Researcher: The target is a DUF296 domain-containing protein from a Euryarchaeota archaeon.

Target sequence: MESAREGCHIILKLGDGEDVFNSLEIILEQYRLKGALVLSGIGMLRDFEIGYFDGKKYQNEAHEEPHELVSLHGSISTEGGLVIHLHAALAGKDHSLIGGHLHKATACIVNEIVLSAVEETRMERAPDPSTGLKLLHLGD

Starting binder: GEAFERLASFLRKEFRELFAIAKNDKERDALAKLRVKSHALMQSMSDEQLEKAYEKLSKLDFDDLKEKFKKHGGKVDKIYDILQEVKKEDNQ

Here is the predicted structure of the unmutated complex.
């Protein structure tokens, strides 16, 4: 893993075999961030799981084979407990796209990720009574 | 599994304490790199290897390790060296 900060942006390079979620947690500790936006992510992922929320629970799909990471977006918050909320679009060998809520992923070959530090806005997550999902709440 | 999560939870706690005593950006970067590669190595280990690694790491004097980190700046390679040692033992 390599990273550099330029203003509010953190440029992150993950190497082969590095865990995406674990690495993002470490970046929050390294840069002492309470929250961040994931503005972009490209590269390849393997051993990833995507979900679709059907209104009651996630319908999950696991993939071992490498896919091109076409899009990675989300937010990271620490108030109410660490939540790394990511959605991904991934292309297989045939260039067909799959995607959804990303539960886990391993960087394959390389990932290039851009974060934006959120230092003034309070981002908090709390369980929603109707869905059980940890929903985002914004404050000052 | 259970063996992975126990070791991961242990190392998360110990690395959090090391981050808290880090003096500058260089030391924090070194800790981040060490934690990431340690986690990646753990993902390649069997449950038996993970249990053995936990046993060895839980016996380290972490107060001494933090003292050395403060004096020598930024490098705590002993954690990773133990993981590598355990990984290699099954290849012999």
């Amino acid at each position: 893993m390599e990273s550099a900060r330029e203003g509010c942006h953190i440029i992150l390079k993950l190497g082969d075999g590095e865990d995406v979620f674990n690495s993002l947690e470490i970046i929050l500790e390294q840069y002492r961030l309470k929250g961040a936006l994931v503005l972009s992510g490209i590269g390849m992922l393997r051993d990833f799981e995507i979900g679709y929320f059907d209104g009651k629970k996630y319908q999950n799909e696991a993939h071992e084979e490498p896919h091109e990471l076409v899009s990675l977006h989300g937010s990271i918050s620490t108030e109410g407990g660490l939540v790394i909320h990511l959605h991904a679009a991934l292309a297989g060998k045939d260039h067909s796209l799959i995607g959804g809520h990303l539960h886990k992923a391993t960087a394959c070959i390389v990932n290039e990720i851009v974060l934006s530090a959120v230092e003034e806005t309070r981002m908090e997550r709390a369980p929603d009574p109707s869905t059980g999902l940890k929903l985002l709440h914004l404050g000052d | 599994g259970e063996a992975f999560e126990r070791l991961a939870s242990f190392l998360r706690k110990e690395f959090r304490e090391l981050f808290a005593i880090a003096k500058n950006d260089k030391e924090r970067d070194a800790l981040a790199k060490l934690r990431v590669k340690s986690h990646a190595l753990m993902q390649s280990m069997s449950d038996e290897q993970l249990e053995k690694a936990y046993e060895k790491l839980s016996k380290l004097d972490f107060d001494d390790l933090k003292e050395k980190f403060k004096k020598h700046g930024g490098k705590v390679d002993k954690i990773y060296d133990i993981l590598q040692e355990v990984k290699k033992e099954d290849n012999q």

Modeller: The structures here are computed, not measured, so every effect on binding is a prediction.

Researcher: Judge K33→A in the binder's second helix: does predicted binding drop?

Modeller: Yes, sharply. K33 only grazes the target's M1, yet with alanine the model cannot place the binder reliably. So faint a contact doesn't explain the loss.

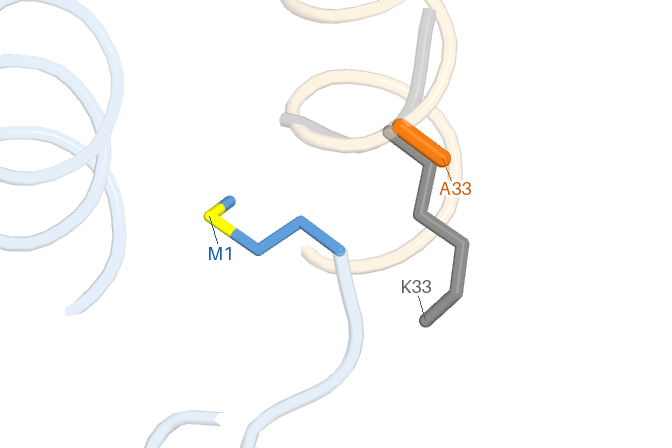
K33→A near the target's M1, with the old side chain gray, the new one orange and target residues blue. The close-ups each come from a single predicted structure, whose polar contacts are dashed; the text follows the consensus of the predictions, so the two can differ.

Researcher: Does D29→Y, in the same helix, favour or disfavour binding?

Modeller: It is predicted to do neither. The aspartate's hydrogen bond to the target's Q30 gives way to a ring lying against E2 and Q30. The binder's R28 also gains a hydrogen bond to Q30's backbone and contact with the target's R32. These gains may just offset the lost bond, and the start remains the running best.

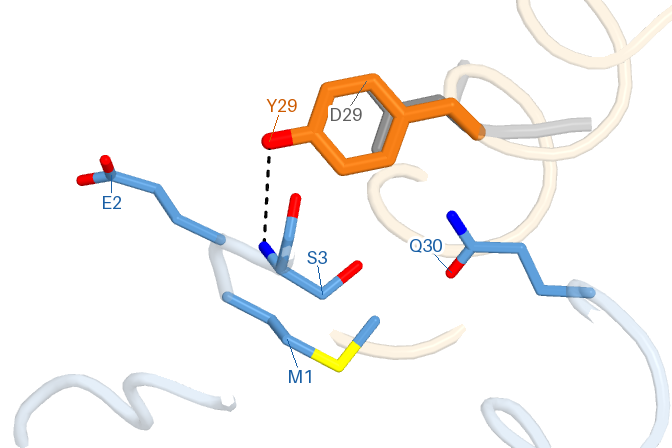
D29→Y with the target's M1, E2, S3 and Q30.

Researcher: Evaluate D29→T: better binder, worse or equivalent?

Modeller: A worse binder, by prediction. Threonine keeps the hydrogen bond to the target's Q30, so the contacts don't explain it. Its branching near the backbone may suit the helix less well than aspartate or tyrosine.

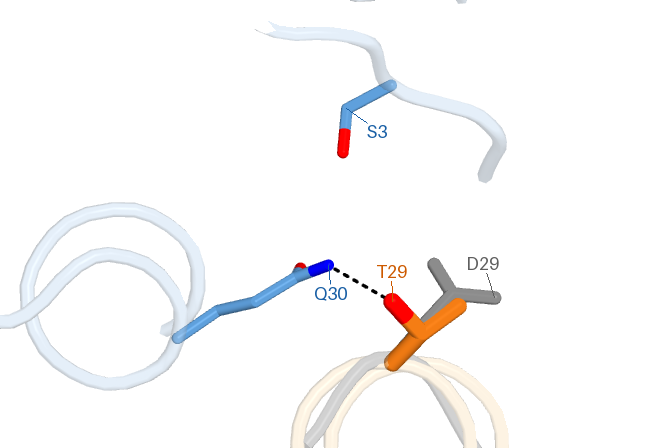
D29→T beside the target's S3 and Q30.

Researcher: How do F19→H and A32→K together affect binding strength?

Modeller: Predicted strength decreases greatly, and no dependable complex emerges. The binder's F19, in the first helix, rests against the target's E29 and Q30, while A32, in the second, also meets Q30. A more polar ring or a long charged side chain could disturb that fit, but the pair can't tell us which.

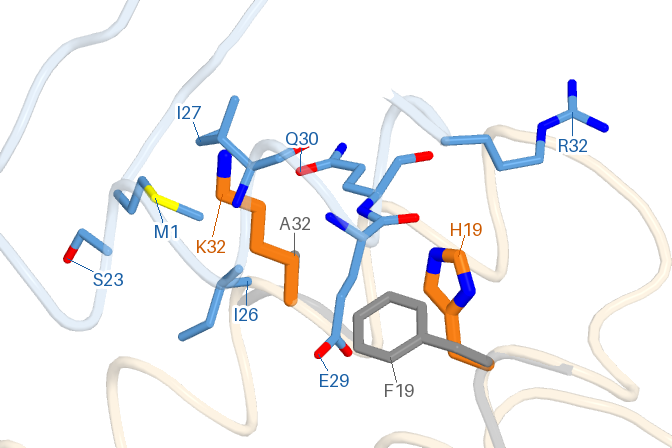
F19→H and A32→K overlaid on the earlier pose, near the target's I26, E29, Q30 and R32.

Researcher: Does predicted binding drop with R35→V, in the second helix?

Modeller: Yes, steeply. The arginine forms a salt bridge with the target's E25 and leans on I26, whereas the valine variant finds no convincing position. Valine removes the charge and adds a branched, nonpolar group, and either could matter on this evidence.

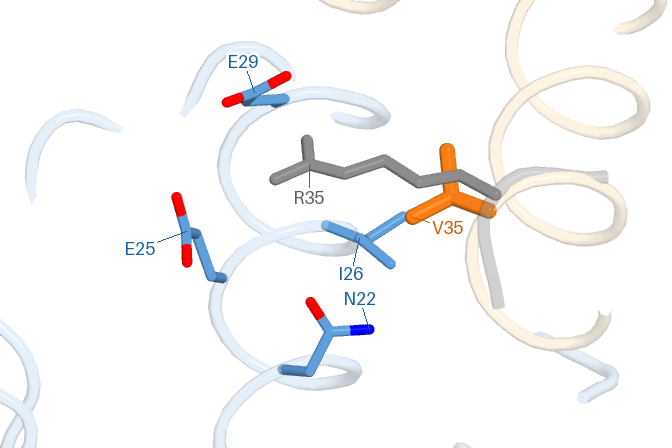
R35→V overlaid on the earlier pose, with the target's N22, E25, I26 and E29.

Researcher: Is binding favoured or disfavoured by R12→K with R28→S?

Modeller: Disfavoured, in the model. In the first helix, lysine keeps R12's salt bridge to the target's E25 and also lies against it. In the second, serine still touches Q30 and removes a positive charge close to the target's R32, but the binder's A32 loses its contact with Q30. That loosening may be the cost, though neither change is isolated.

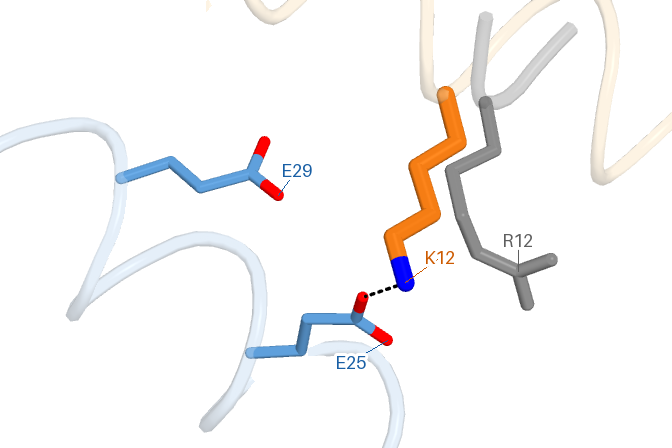
R12→K with the target's E25 and E29.

Researcher: Is A32→M better, worse or equivalent?

Modeller: Much worse, as predicted, with no trustworthy docking. Alanine's methyl group sits against the target's Q30, and there may be no room for a longer side chain.

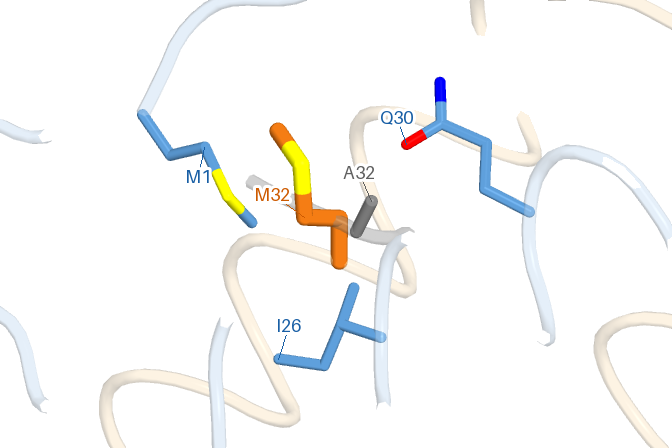
A32→M among the target's M1, I26 and Q30.

Researcher: What do R28→I and A32→S do to binding strength?

Modeller: It is predicted to fall a long way, and the binder's placement becomes uncertain. Both original residues contact the target's Q30. Isoleucine lacks arginine's reach and serine puts a hydroxyl where a methyl fitted, so either might be responsible. The start is still the running best.

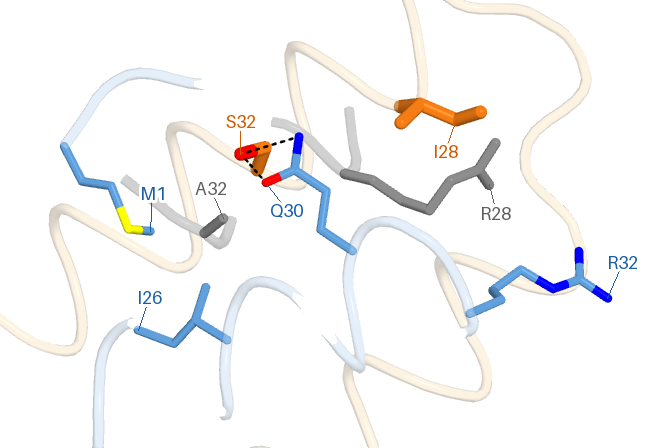
R28→I and A32→S with the target's M1, I26, Q30 and R32.

Researcher: Judge R35→S: does predicted binding drop?

Modeller: No, it climbs, and this design becomes the running best. Serine keeps the contact with the target's I26 and gives up the salt bridge to E25, which the binder's R12 also pairs with. Losing that bridge is therefore unlikely to explain valine's result. I infer that a small polar residue suits this spot beside the target's helix better than a branched, nonpolar one.

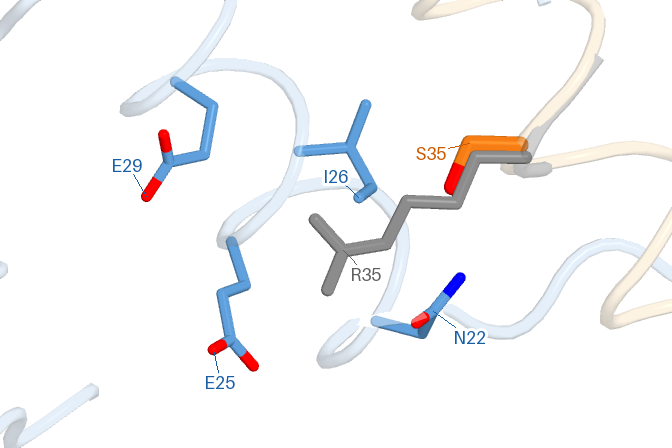
R35→S with the target's N22, E25, I26 and E29.

Researcher: With S35 carried forward, does V36→D favour or disfavour binding?

Modeller: It strongly disfavours predicted binding, leaving no reliable arrangement. The valine, in the second helix, nestles among the target's M1, E18, S23 and I26. Aspartate would probably bury a negative charge there, close to the equally negative E18.

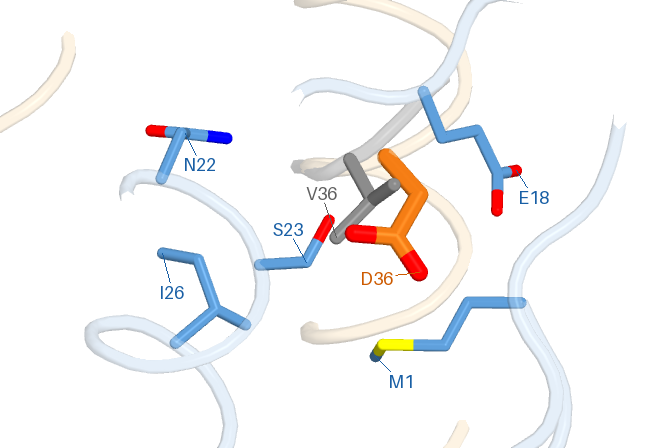
V36→D overlaid on the earlier pose, among the target's M1, E18, N22, S23 and I26.

Researcher: Evaluate H39→Y, one helical turn along.

Modeller: The prediction is a far worse binder. Histidine lies against the target's D19 and N22, while tyrosine leaves both for I26. The binder's V36 loses touch with S23, although its R16 gains contact with the target's E29. The larger ring seems to fit this polar patch poorly and shift the interface.

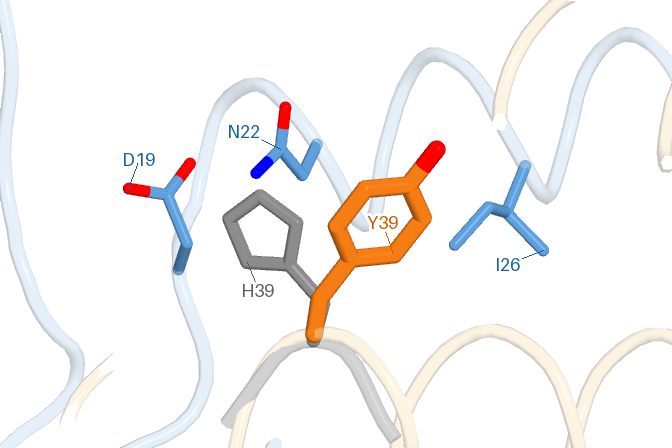
H39→Y with the target's D19, N22 and I26.

Researcher: What is the impact of F19→L with R28→F?

Modeller: Computed binding strength decreases heavily, and the model settles on no clear complex. F19 covers the target's E29 and Q30, and R28 also lies along Q30. Losing the flat ring at one site or adding a rigid one at the other could each spoil the fit.

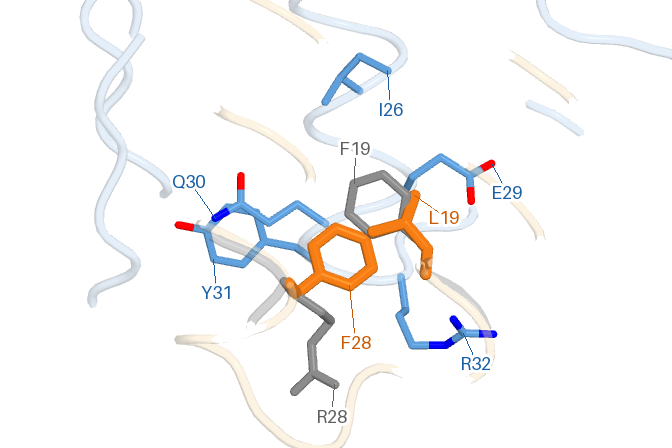
F19→L and R28→F overlaid on the earlier pose, near the target's I26, E29, Q30, Y31 and R32.

Researcher: Does predicted binding drop with F19→Y and H39→R?

Modeller: Yes, by a lot, with no credible placement. Tyrosine adds a hydroxyl to the ring facing the target's E29 and Q30, and arginine replaces the compact histidine at the target's D19 and N22. A positive charge looks attractive near an aspartate, but it has to fit too. Neither change can be blamed alone.

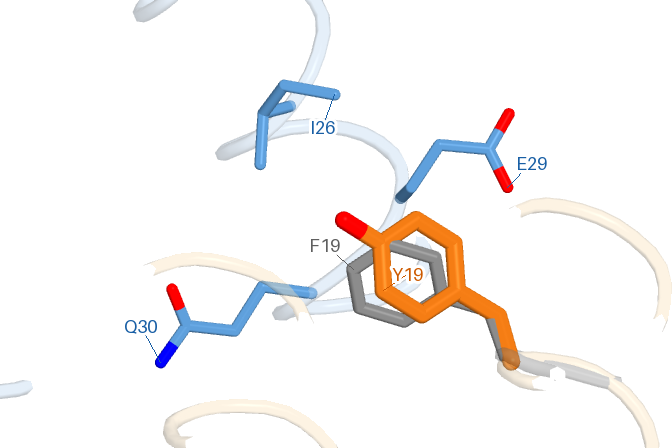
F19→Y overlaid on the earlier pose, with the target's I26, E29 and Q30.

Researcher: Does R12→K by itself favour or disfavour binding?

Modeller: It favours predicted binding, so K12 joins S35 in the running best. Both side chains form a salt bridge with the target's E25, so the contacts don't show why lysine does better. The result points to R28→S as the trouble in the earlier pair, although that design still had R35.

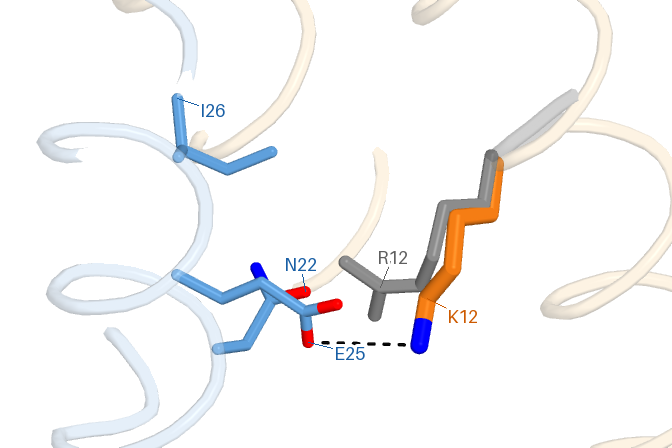
R12→K with the target's N22, E25 and I26.

Researcher: Are A40→K and D90→G together better, worse or equivalent?

Modeller: Far worse, in the prediction, and the binder has no well-defined position. A40, in the second helix, only brushes the target's loop at G17 and E18. D90 is in a binder loop with no lasting target contact. That makes the lysine the likelier cause, without establishing it.

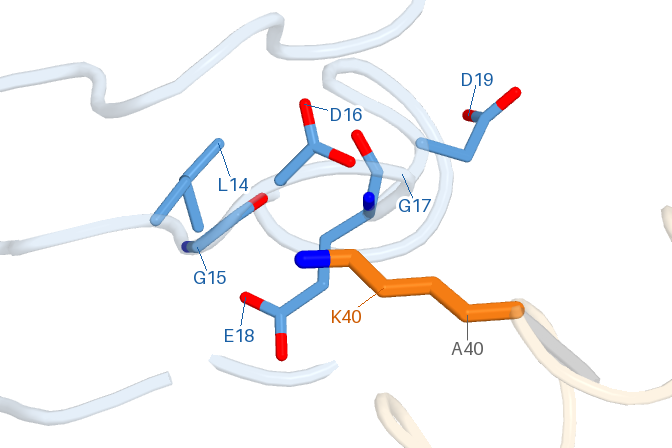
A40→K overlaid on the earlier pose, beside the target's L14 through D19.

Researcher: And the impact of A40→K alone?

Modeller: Predicted strength again decreases greatly, with no dependable docking, so the loss doesn't require D90→G. The target's nearby acidic residues ought to welcome lysine, but with the rest of this binder as it is, the long side chain may be unable to settle there.

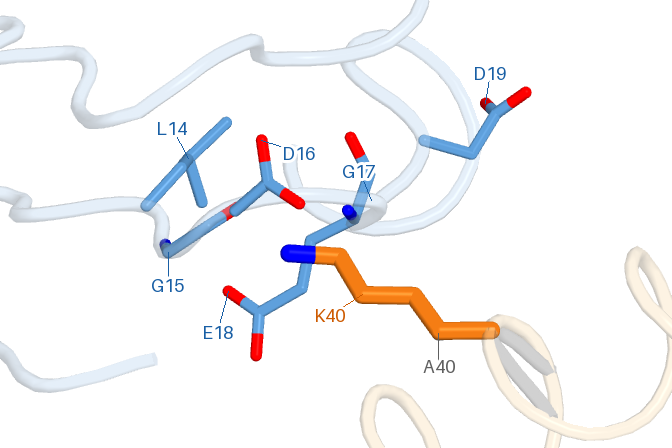
A40→K alone, overlaid on the earlier pose near the target's D16, G17, E18 and D19.

Researcher: Judge R28→E: does predicted binding drop?

Modeller: Yes, severely, and the complex becomes uncertain. In the running best, R28 lies along the target's Q30 and donates a hydrogen bond to its backbone, despite the positive R32 nearby on the target. Glutamate would remove that repulsion but cannot donate the bond. Arginine's hold on Q30 seems to matter more than the charge mismatch.

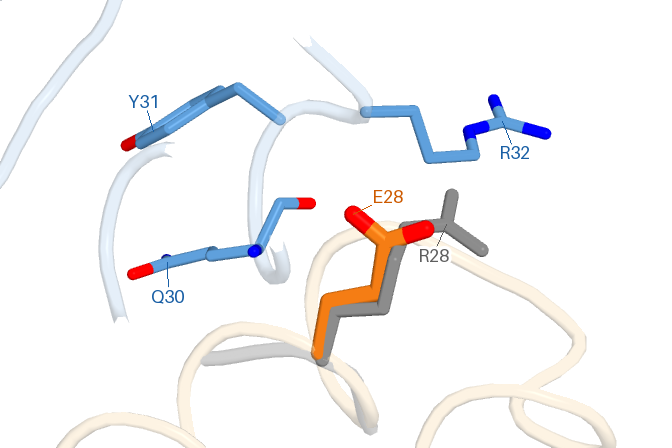
R28→E overlaid on the earlier pose, with the target's Q30, Y31 and R32.

Researcher: Do F19→Y and V36→M favour or disfavour binding?

Modeller: They markedly disfavour it in the model, which finds no secure fit. F19 here touches the target's I26, E29 and Q30, and V36 sits among M1, E18, S23 and I26. Both replacements are larger, so crowding is plausible at either site.

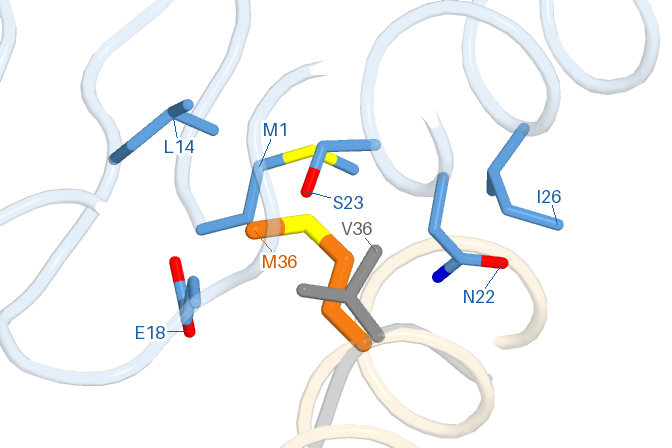
V36→M overlaid on the earlier pose, among the target's M1, E18, N22, S23 and I26.

Researcher: Evaluate V36→S with A40→K.

Modeller: A better binder, by prediction, and the new running best. Serine keeps contact with the target's M1, gives up S23 and I26, and hydrogen bonds to E18, which a neutral hydroxyl can do without aspartate's repulsion. Lysine now lies against G17 and hydrogen bonds to the backbone of the target's D16, while the binder's H39 loses contact with D19. Since A40→K alone does so poorly, the smaller residue one turn away may let it settle. V36→S is not tried alone, so its own effect is unknown.

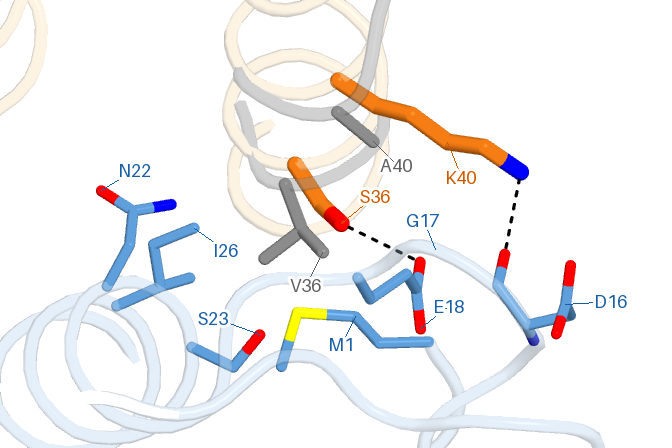
V36→S and A40→K with the target's M1, D16, G17, E18, S23 and I26.

Researcher: Which design is best overall?

Modeller: That one, carrying R12→K, R35→S, V36→S and A40→K. It is predicted to bind far better than the start, with a confidently modelled interface.

Final binder: GEAFERLASFLKKEFRELFAIAKNDKERDALAKLSSKSHKLMQSMSDEQLEKAYEKLSKLDFDDLKEKFKKHGGKVDKIYDILQEVKKEDNQ

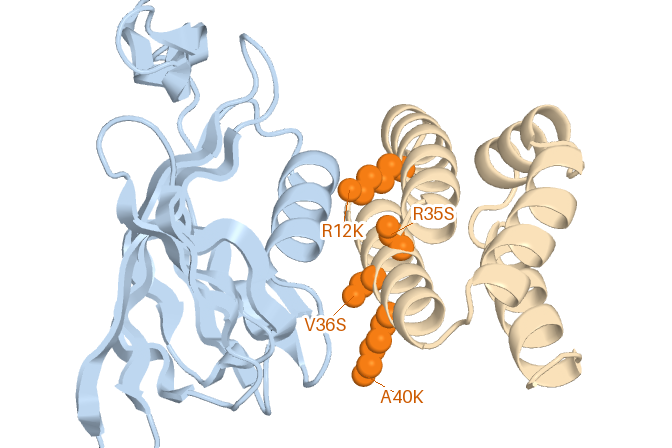
The final complex, with the target pale blue, the binder pale orange and the side chains that differ from the start as orange spheres.

Researcher: What does this target want from a binder?

Modeller: The predictions favour positive side chains facing the acidic residues of the target's helix, with the binder's K12 pairing with E25 and its R16 with E29. Around the target's Q30 they favour an aromatic F19, a long R28, a tiny A32 and a hydrogen-bonding D29, though tyrosine does about as well there. F19 is only ever changed in pairs, so its case is less certain.

Further along, they favour small polar serines at binder positions 35 and 36, against the target's I26 and its M1 and E18 respectively. A compact H39 hydrogen bonds to N22, and K40 reaches the target's loop at D16 and G17, helping only in company with S36.

They disfavour threonine at binder position 29, methionine at 32, alanine at 33, valine at 35, tyrosine at 39 and negative charge at 28 or 36. Here the predictions reward side chains that fit with their neighbours over those that merely offer an opposite charge.